Engineer: The binder covers a patch of helices and loops on a TusA family sulfurtransferase, where hydrophobic side chains lie beside several acidic ones.

The target sequence is: MIDDTLDCTGLMCPMPIVKLAKKMKEMESGKVLELVADDVGSKEDVPAWCNRTGNELVDQKEEGGKFIYYVKKK

The starting antibody Fv is: VH: EVQLVESGGGLVQPGGSLRLSCAASGFTNLDYFIHWVRQAPGKGLEWVARILMLVGLTRYADSVKGRFTISADTSKNTAYLQMNSLRAEDTAVYYCAKDPYGSEDDDEDVWGQGTLVTVSS VL: DIQMTQSPSSLSASVGDRVTITCRASQDISPNYRNYLAWYQQKPGKAPKLLIYWISKLASGVPSRFSGSGSGTDFTLTISSLQPEDFATYYCQQYGYYPVTFGQGTKVEIK

This is the structural model for those sequences.
Amino acid sequence: MIDDTLDCTGLMCPMPIVKLAKKMKEMESGKVLELVADDVGSKEDVPAWCNRTGNELVDQKEEGGKFIYYVKKK
Amino acid sequence: EVQLVESGGGLVQPGGSLRLSCAASGFTNLDYFIHWVRQAPGKGLEWVARILMLVGLTRYADSVKGRFTISADTSKNTAYLQMNSLRAEDTAVYYCAKDPYGSEDDDEDVWGQGTLVTVSS
Amino acid sequence: DIQMTQSPSSLSASVGDRVTITCRASQDISPNYRNYLAWYQQKPGKAPKLLIYWISKLASGVPSRFSGSGSGTDFTLTISSLQPEDFATYYCQQYGYYPVTFGQGTKVEIK
């Protein structure tokens, strides 16, 4: 179900969002990206970016101090 | 080389509006936040809002939500702060600043000179 | 909101003195050991200048007499040997949680 992974651990906002935006330009419609971050700011910024751009946040979870987002390209 | 310049401050009556500009120069990309931080006369620093220049993603302090809007024109490398329904407590010097924390290669702290907003009858 | 409380509010010291300023956060601001705490210096009529971020990392061009330490809720800025140009107001800032918040400031005056 996951078509690609973007590892943003060790990066602080805005860098996870910057990398997410740039990666999504490369992805085909309907594909799902797993975004992994450990910056707490991502918890509000990833959903906000998805809402602003029309890409779908299909799931999210927290495991072992990481925040994991599943974003589907519109 | 990297520079931020604020403009648009002035005297306005309560309930009025002003639009501040933060013109950025010397930047090679849009991968940064622009923040607005204000300082009332004789007081400390208060964060107001920020925008991610690349994608226009915004956040606001509760004290200004619904009254202030931050935006960007990426073709001009300029961020704006539209301030509506101004109150006396909004009187401050308004700074724009680049967040130095987001790039692994760039820890430069960049602030504008500040622009004074006075809200008075 | 996370309140940042600095101590003392002001101090007077002589050139060469060791100066310590503390900052307390109303809750733990160091998830995942990232410690989103910065210190700024501001002189009258000027914009703030970043001294330290990530609790202890010196910003570019900042003299090594400045240092930062702390964890959890308690943080310290130290000036190991105060110089005349260090007369200023100092602010701590947490930037890990929104809204971003600053301490109320510590004014350092030279005797």

Analyst: Every structure and change in binding here is a prediction, and none is a measurement. Binder residues are marked heavy or light and numbered sequentially along each chain; unmarked residues are the target's. The template is the best design so far.

Engineer: Heavy R59 in CDR-H2 forms salt bridges with E44 and D45, and light R34 in CDR-L1 forms one with D38. I'm worried heavy R59→P with light R34→Y might wreck binding. Should I be?

Analyst: Yes, predicted binding is far worse, with no reliable pose. Removing positive charges beside acids is a plausible cause, and proline may also distort the backbone.

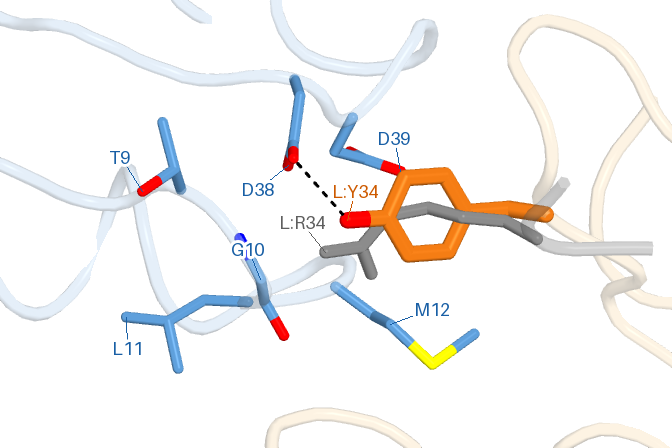
Light R34→Y near G10, D38 and D39, with the old side chain gray, the new one orange and target residues blue. Here and below, any dashes link polar atoms that lie close in one sampled model; the description keeps to bonds found in a majority of the models.

Engineer: Light I55 in CDR-L2 has no lasting contact with the target. Light I55→A: keep or toss?

Analyst: Keep; predicted binding improves, and this becomes the template. Alanine makes no steady contact either, but light P31 now packs against V40, light R34 pairs with D39, and light Y36 hydrogen-bonds to the V40 backbone. The smaller side chain may let CDR-L1 settle differently.

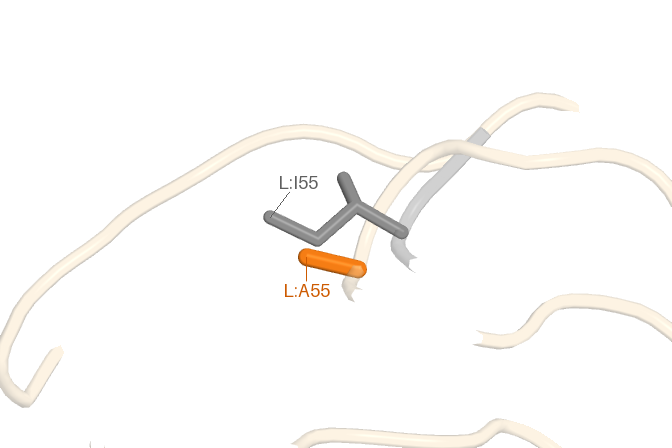
Light I55→A, with no target residue near enough to draw.

Engineer: Light R34 pairs with D38 and D39, and light Y97 in CDR-L3 rests on V40. Your verdict on light R34→S with light Y97→F: tighter, looser or the same?

Analyst: Far looser in the prediction, and the pose is uncertain. Serine cannot form those salt bridges, though the missing tyrosine hydroxyl may matter too.

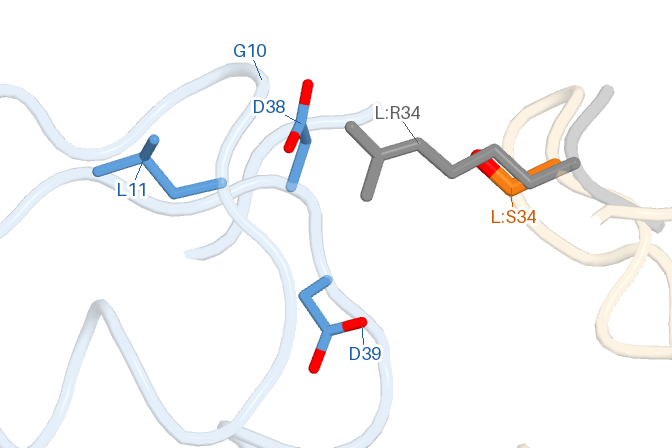
Light R34→S near G10, D38 and D39.

Engineer: Heavy L57 in CDR-H2 lies against D45, A48 and W49. Should I worry about heavy L57→T?

Analyst: Yes, this mutation alone makes predicted binding far worse and leaves no dependable pose. Threonine is shorter and more polar, so it probably cannot cover that helical surface as leucine does.

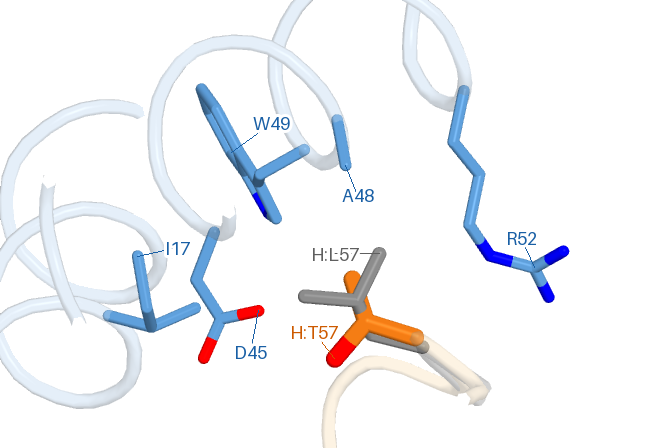
Heavy L57→T overlaid on the template's pose, near D45, A48 and W49.

Engineer: Heavy D31 in CDR-H1 touches V18 and pairs with K22, while light G96 in CDR-L3 grazes V40 and G41. Keep or toss heavy D31→L with light G96→D?

Analyst: Toss; computed binding falls sharply, and the binder has no clear placement. Losing the salt bridge could be responsible, as could adding an acid near an acidic surface.

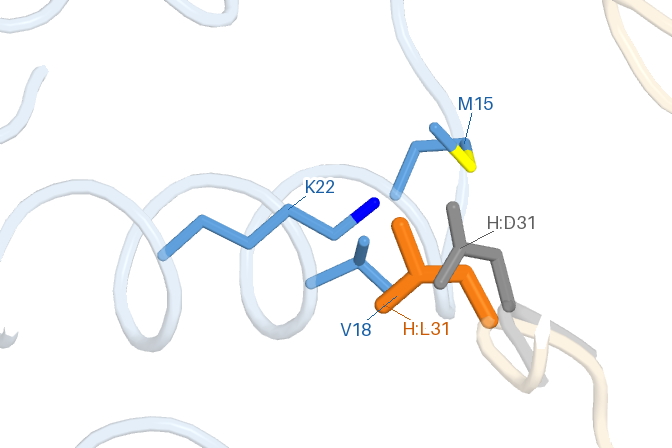
Heavy D31→L overlaid on the template's pose, near M15, V18 and K22.

Engineer: Heavy D106 in CDR-H3 has no stable target contact, and light P31 in CDR-L1 sits on V40. What is the verdict on heavy D106→Y with light P31→H?

Analyst: Tighter, as modelled, so both enter the template. Light H31 packs against V40, G65 and F67 and hydrogen-bonds to the G65 backbone, while heavy Y106 has no steady partner. That points to the histidine, although neither mutation is tested alone.

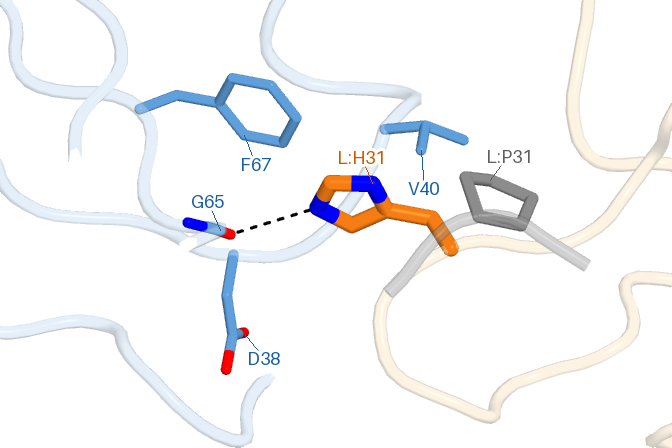
Light P31→H near V40, G65 and F67.

Engineer: Heavy V55 in CDR-H2 touches W49, and its backbone hydrogen-bonds to R52. Heavy L57 covers D45, A48 and W49. Could heavy V55→R with heavy L57→D wreck binding?

Analyst: Yes, it is predicted to be far weaker, with no trustworthy pose. Charged groups probably suit the surface around W49 poorly, and these would lie near like charges on R52 and D45.

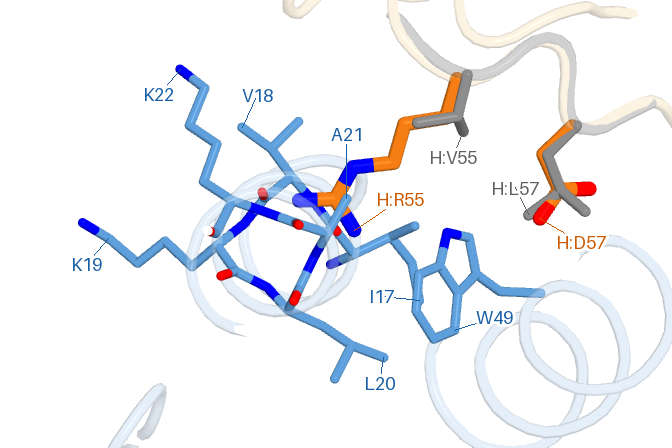
Heavy V55→R and heavy L57→D overlaid on the template's pose, near I17, A21 and W49.

Engineer: Heavy D31 pairs with K22, and both it and heavy L54 in CDR-H2 touch V18. Heavy D31→E with heavy L54→R: keep or toss?

Analyst: Toss; expected binding is much worse. Heavy E31 still touches V18 but loses the salt bridge, heavy R54 finds no steady partner, and heavy V55 and heavy L57 come off W49. Arginine near K22 may be repelled, or the longer acid may fit badly.

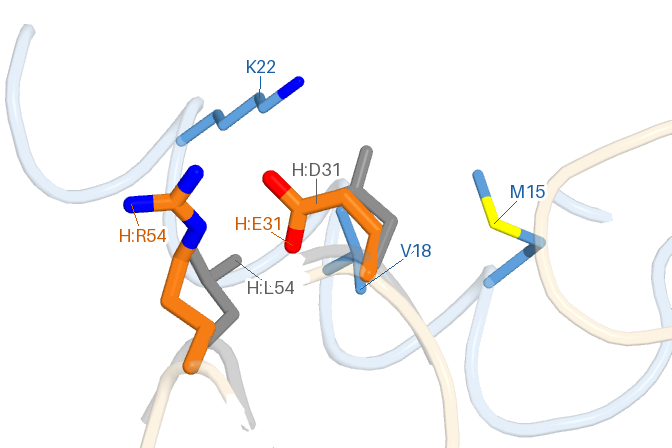
Heavy D31→E and heavy L54→R near M15, V18 and K22.

Engineer: Light H31 contacts V40, G65 and F67. Is light H31→Y tighter, looser or the same?

Analyst: Looser, by prediction. Tyrosine retains V40 and F67 but loses the packing and hydrogen bond at G65, although heavy L54 gains contact with K22. Histidine's smaller ring seems better placed to bond to that backbone.

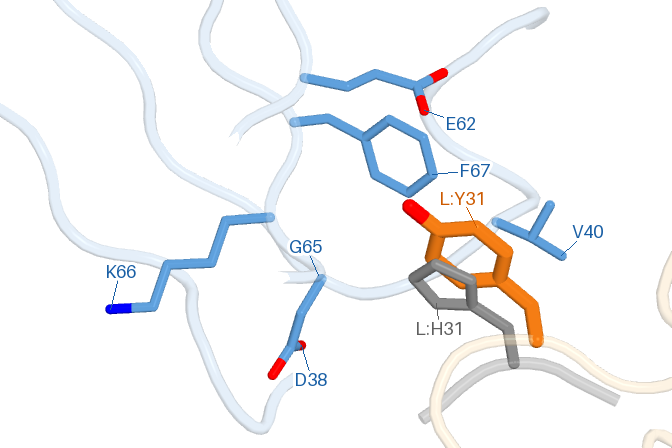
Light H31→Y near V40, G65 and F67.

Engineer: Heavy Y32 in CDR-H1 only brushes P14. Is heavy Y32→W cause for concern?

Analyst: Yes, binding is predicted to worsen. Tryptophan makes the same marginal contact, so the contacts do not explain the loss.

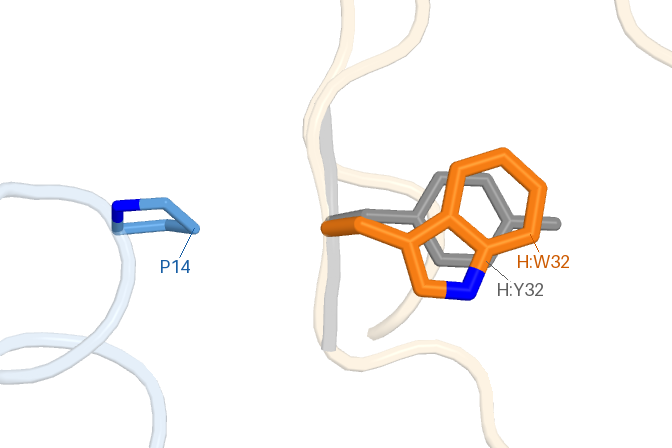
Heavy Y32→W beside P14.

Engineer: Heavy L52 in CDR-H2 nestles against P14, I17 and V18, and heavy V55 meets W49 and R52. Do we keep heavy L52→A with heavy V55→T?

Analyst: Toss them; modelled binding is far worse, without a settled pose. Alanine removes hydrophobic bulk and threonine adds polarity, and either could undermine packing against the helices.

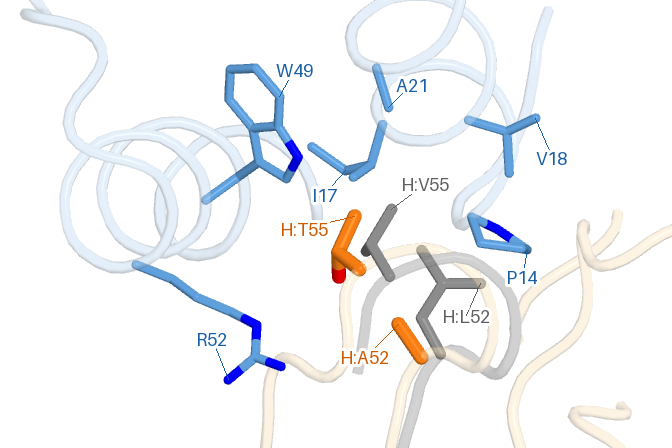
Heavy L52→A and heavy V55→T overlaid on the template's pose, near P14, I17, V18 and W49.

Engineer: Heavy R59 now packs and pairs with E44, while light Y98 in CDR-L3 skims E44 and D45. Your verdict on heavy R59→K with light Y98→L?

Analyst: About the same predicted binding, so the template stays. Lysine preserves the E44 salt bridge, suggesting that the charge is what counts, and leucine just reaches E44. Heavy V55 and heavy L57 lose their packing against W49 at no evident net cost.

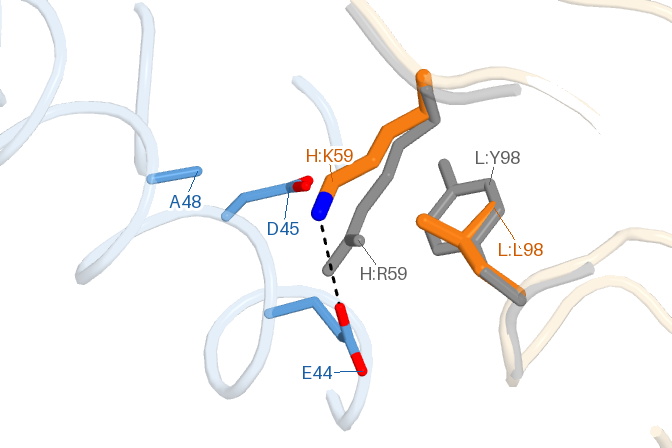
Heavy R59→K and light Y98→L near E44, D45 and A48.

Engineer: Heavy S103 in CDR-H3 grazes L11 and M15. Light Y36 in CDR-L1 packs against D39 and V40, hydrogen-bonding to D39 and the V40 backbone. Should I fear heavy S103→R with light Y36→F?

Analyst: Yes, computed binding is far worse. Heavy R103 touches P14, and light F36 meets M12 instead of its former partners. Among other shifts, light H31 loses G65 and light N32 gains D38. Removing the hydroxyl, and its hydrogen bonds, is a likely cause, but the arginine may contribute.

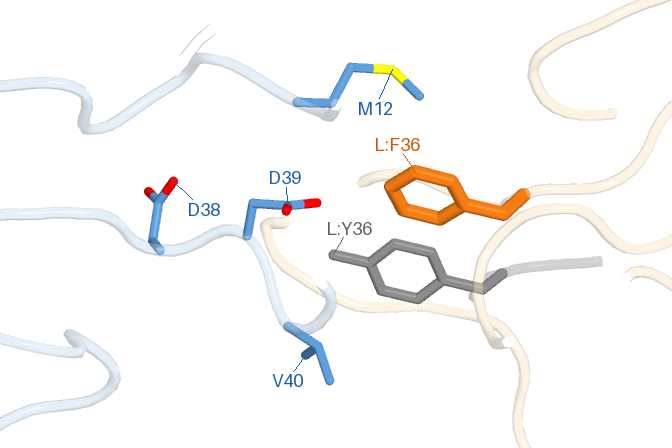
Light Y36→F near M12, D39 and V40.

Engineer: In CDR-H2, heavy R50 pairs with D45 and heavy R59 with E44. Heavy R50→G with heavy R59→L: keep or toss?

Analyst: Toss; predicted binding drops steeply, and no convincing pose emerges. Neither replacement is charged, which probably leaves those adjacent acids without partners.

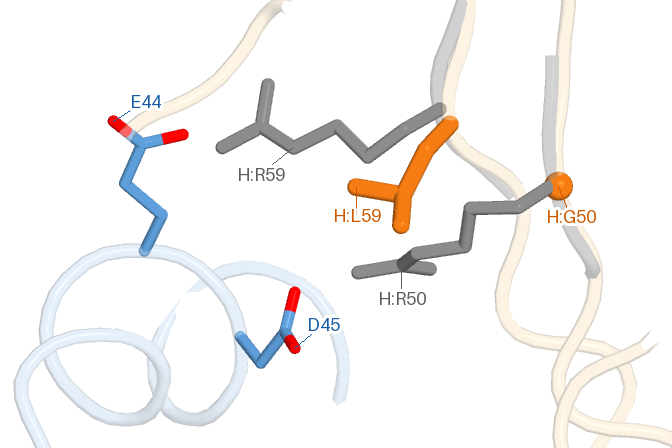
Heavy R50→G and heavy R59→L overlaid on the template's pose, near E44 and D45.

Engineer: Heavy F33 in CDR-H1 lies on C13 and P14, and light G96 hardly reaches V40 and G41. Is heavy F33→N with light G96→Y tighter, looser or the same?

Analyst: Tighter in the prediction, and both join the template. Heavy N33 retains P14, light Y96 packs against V40, and the light Y98 backbone gains a hydrogen bond to E44. Light R34 loses its bond to the G10 backbone, and light Y36 its packing against D39. Fuller coverage of V40 may outweigh those losses, but the mutations' effects cannot be separated.

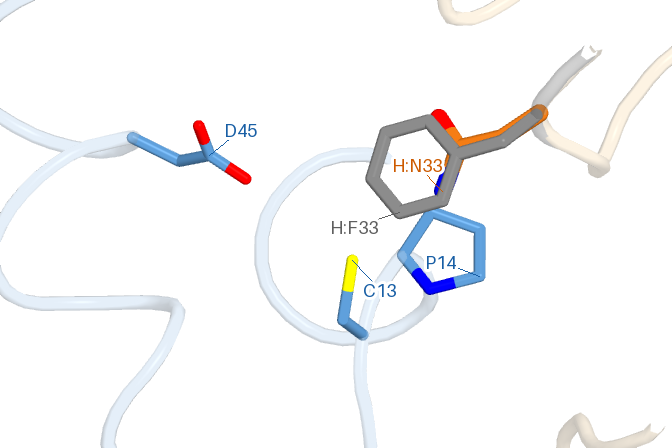
Heavy F33→N near C13, P14 and D45.

Engineer: Heavy R50 pairs with D45, and heavy S103 brushes M15. I'm worried about heavy R50→Y with heavy S103→F. Should I be?

Analyst: Yes, binding is expected to be far worse, and the pose is unresolved. Losing the D45 salt bridge would fit both designs that replace heavy R50, though each carries another mutation.

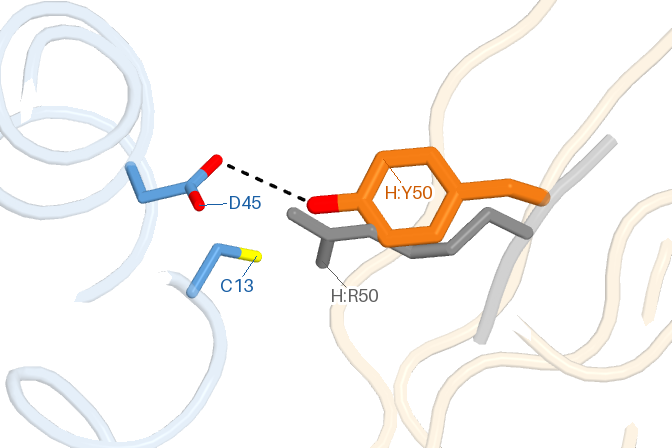
Heavy R50→Y near C13 and D45.

Engineer: Which design comes out best overall?

Analyst: The one carrying light I55→A, light P31→H, light G96→Y, heavy D106→Y and heavy F33→N. Its predicted binding is far better than the starting design's, and its interface is modelled with confidence.

Its sequence is: VH: EVQLVESGGGLVQPGGSLRLSCAASGFTNLDYNIHWVRQAPGKGLEWVARILMLVGLTRYADSVKGRFTISADTSKNTAYLQMNSLRAEDTAVYYCAKDPYGSEDYDEDVWGQGTLVTVSS VL: DIQMTQSPSSLSASVGDRVTITCRASQDISHNYRNYLAWYQQKPGKAPKLLIYWASKLASGVPSRFSGSGSGTDFTLTISSLQPEDFATYYCQQYYYYPVTFGQGTKVEIK

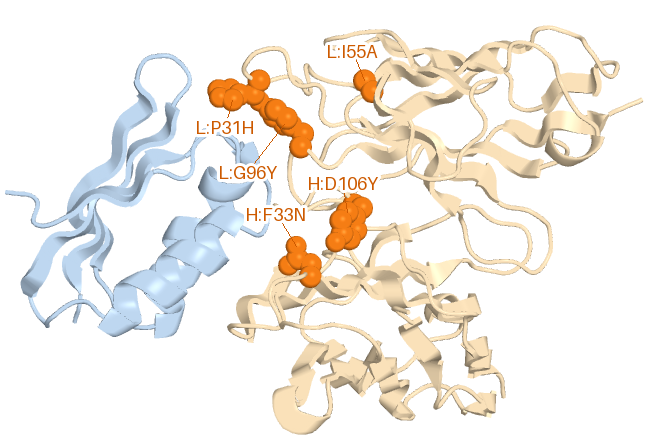
The whole final complex, with the target pale blue, the binder pale orange and side chains that differ from the start as orange spheres.

Engineer: So what does this target want from a binder?

Analyst: The predictions favor hydrophobic side chains at heavy 52, 54, 55 and 57, covering P14, I17, V18, A48 and W49, with the clearest evidence for heavy L57. Around that patch they favor complementary charges: heavy D31 for K22, heavy R50 for D45, and arginine or lysine at heavy 59 for E44.

On the light chain, they favor rings around V40: histidine at light 31, which also bonds to the G65 backbone, tyrosine at light 36, which bonds to D39, and tyrosines at light 96 and 97. Alanine at light 55 appears to help indirectly.

They argue against shrinking or charging the hydrophobic CDR-H2 residues, removing the salt bridges, or placing tyrosine at light 31 or tryptophan at heavy 32. Designs replacing light R34 also fare poorly, though it has no steady contact in the final complex. Much of this rests on paired mutations, so the overall pattern is firmer than most individual assignments.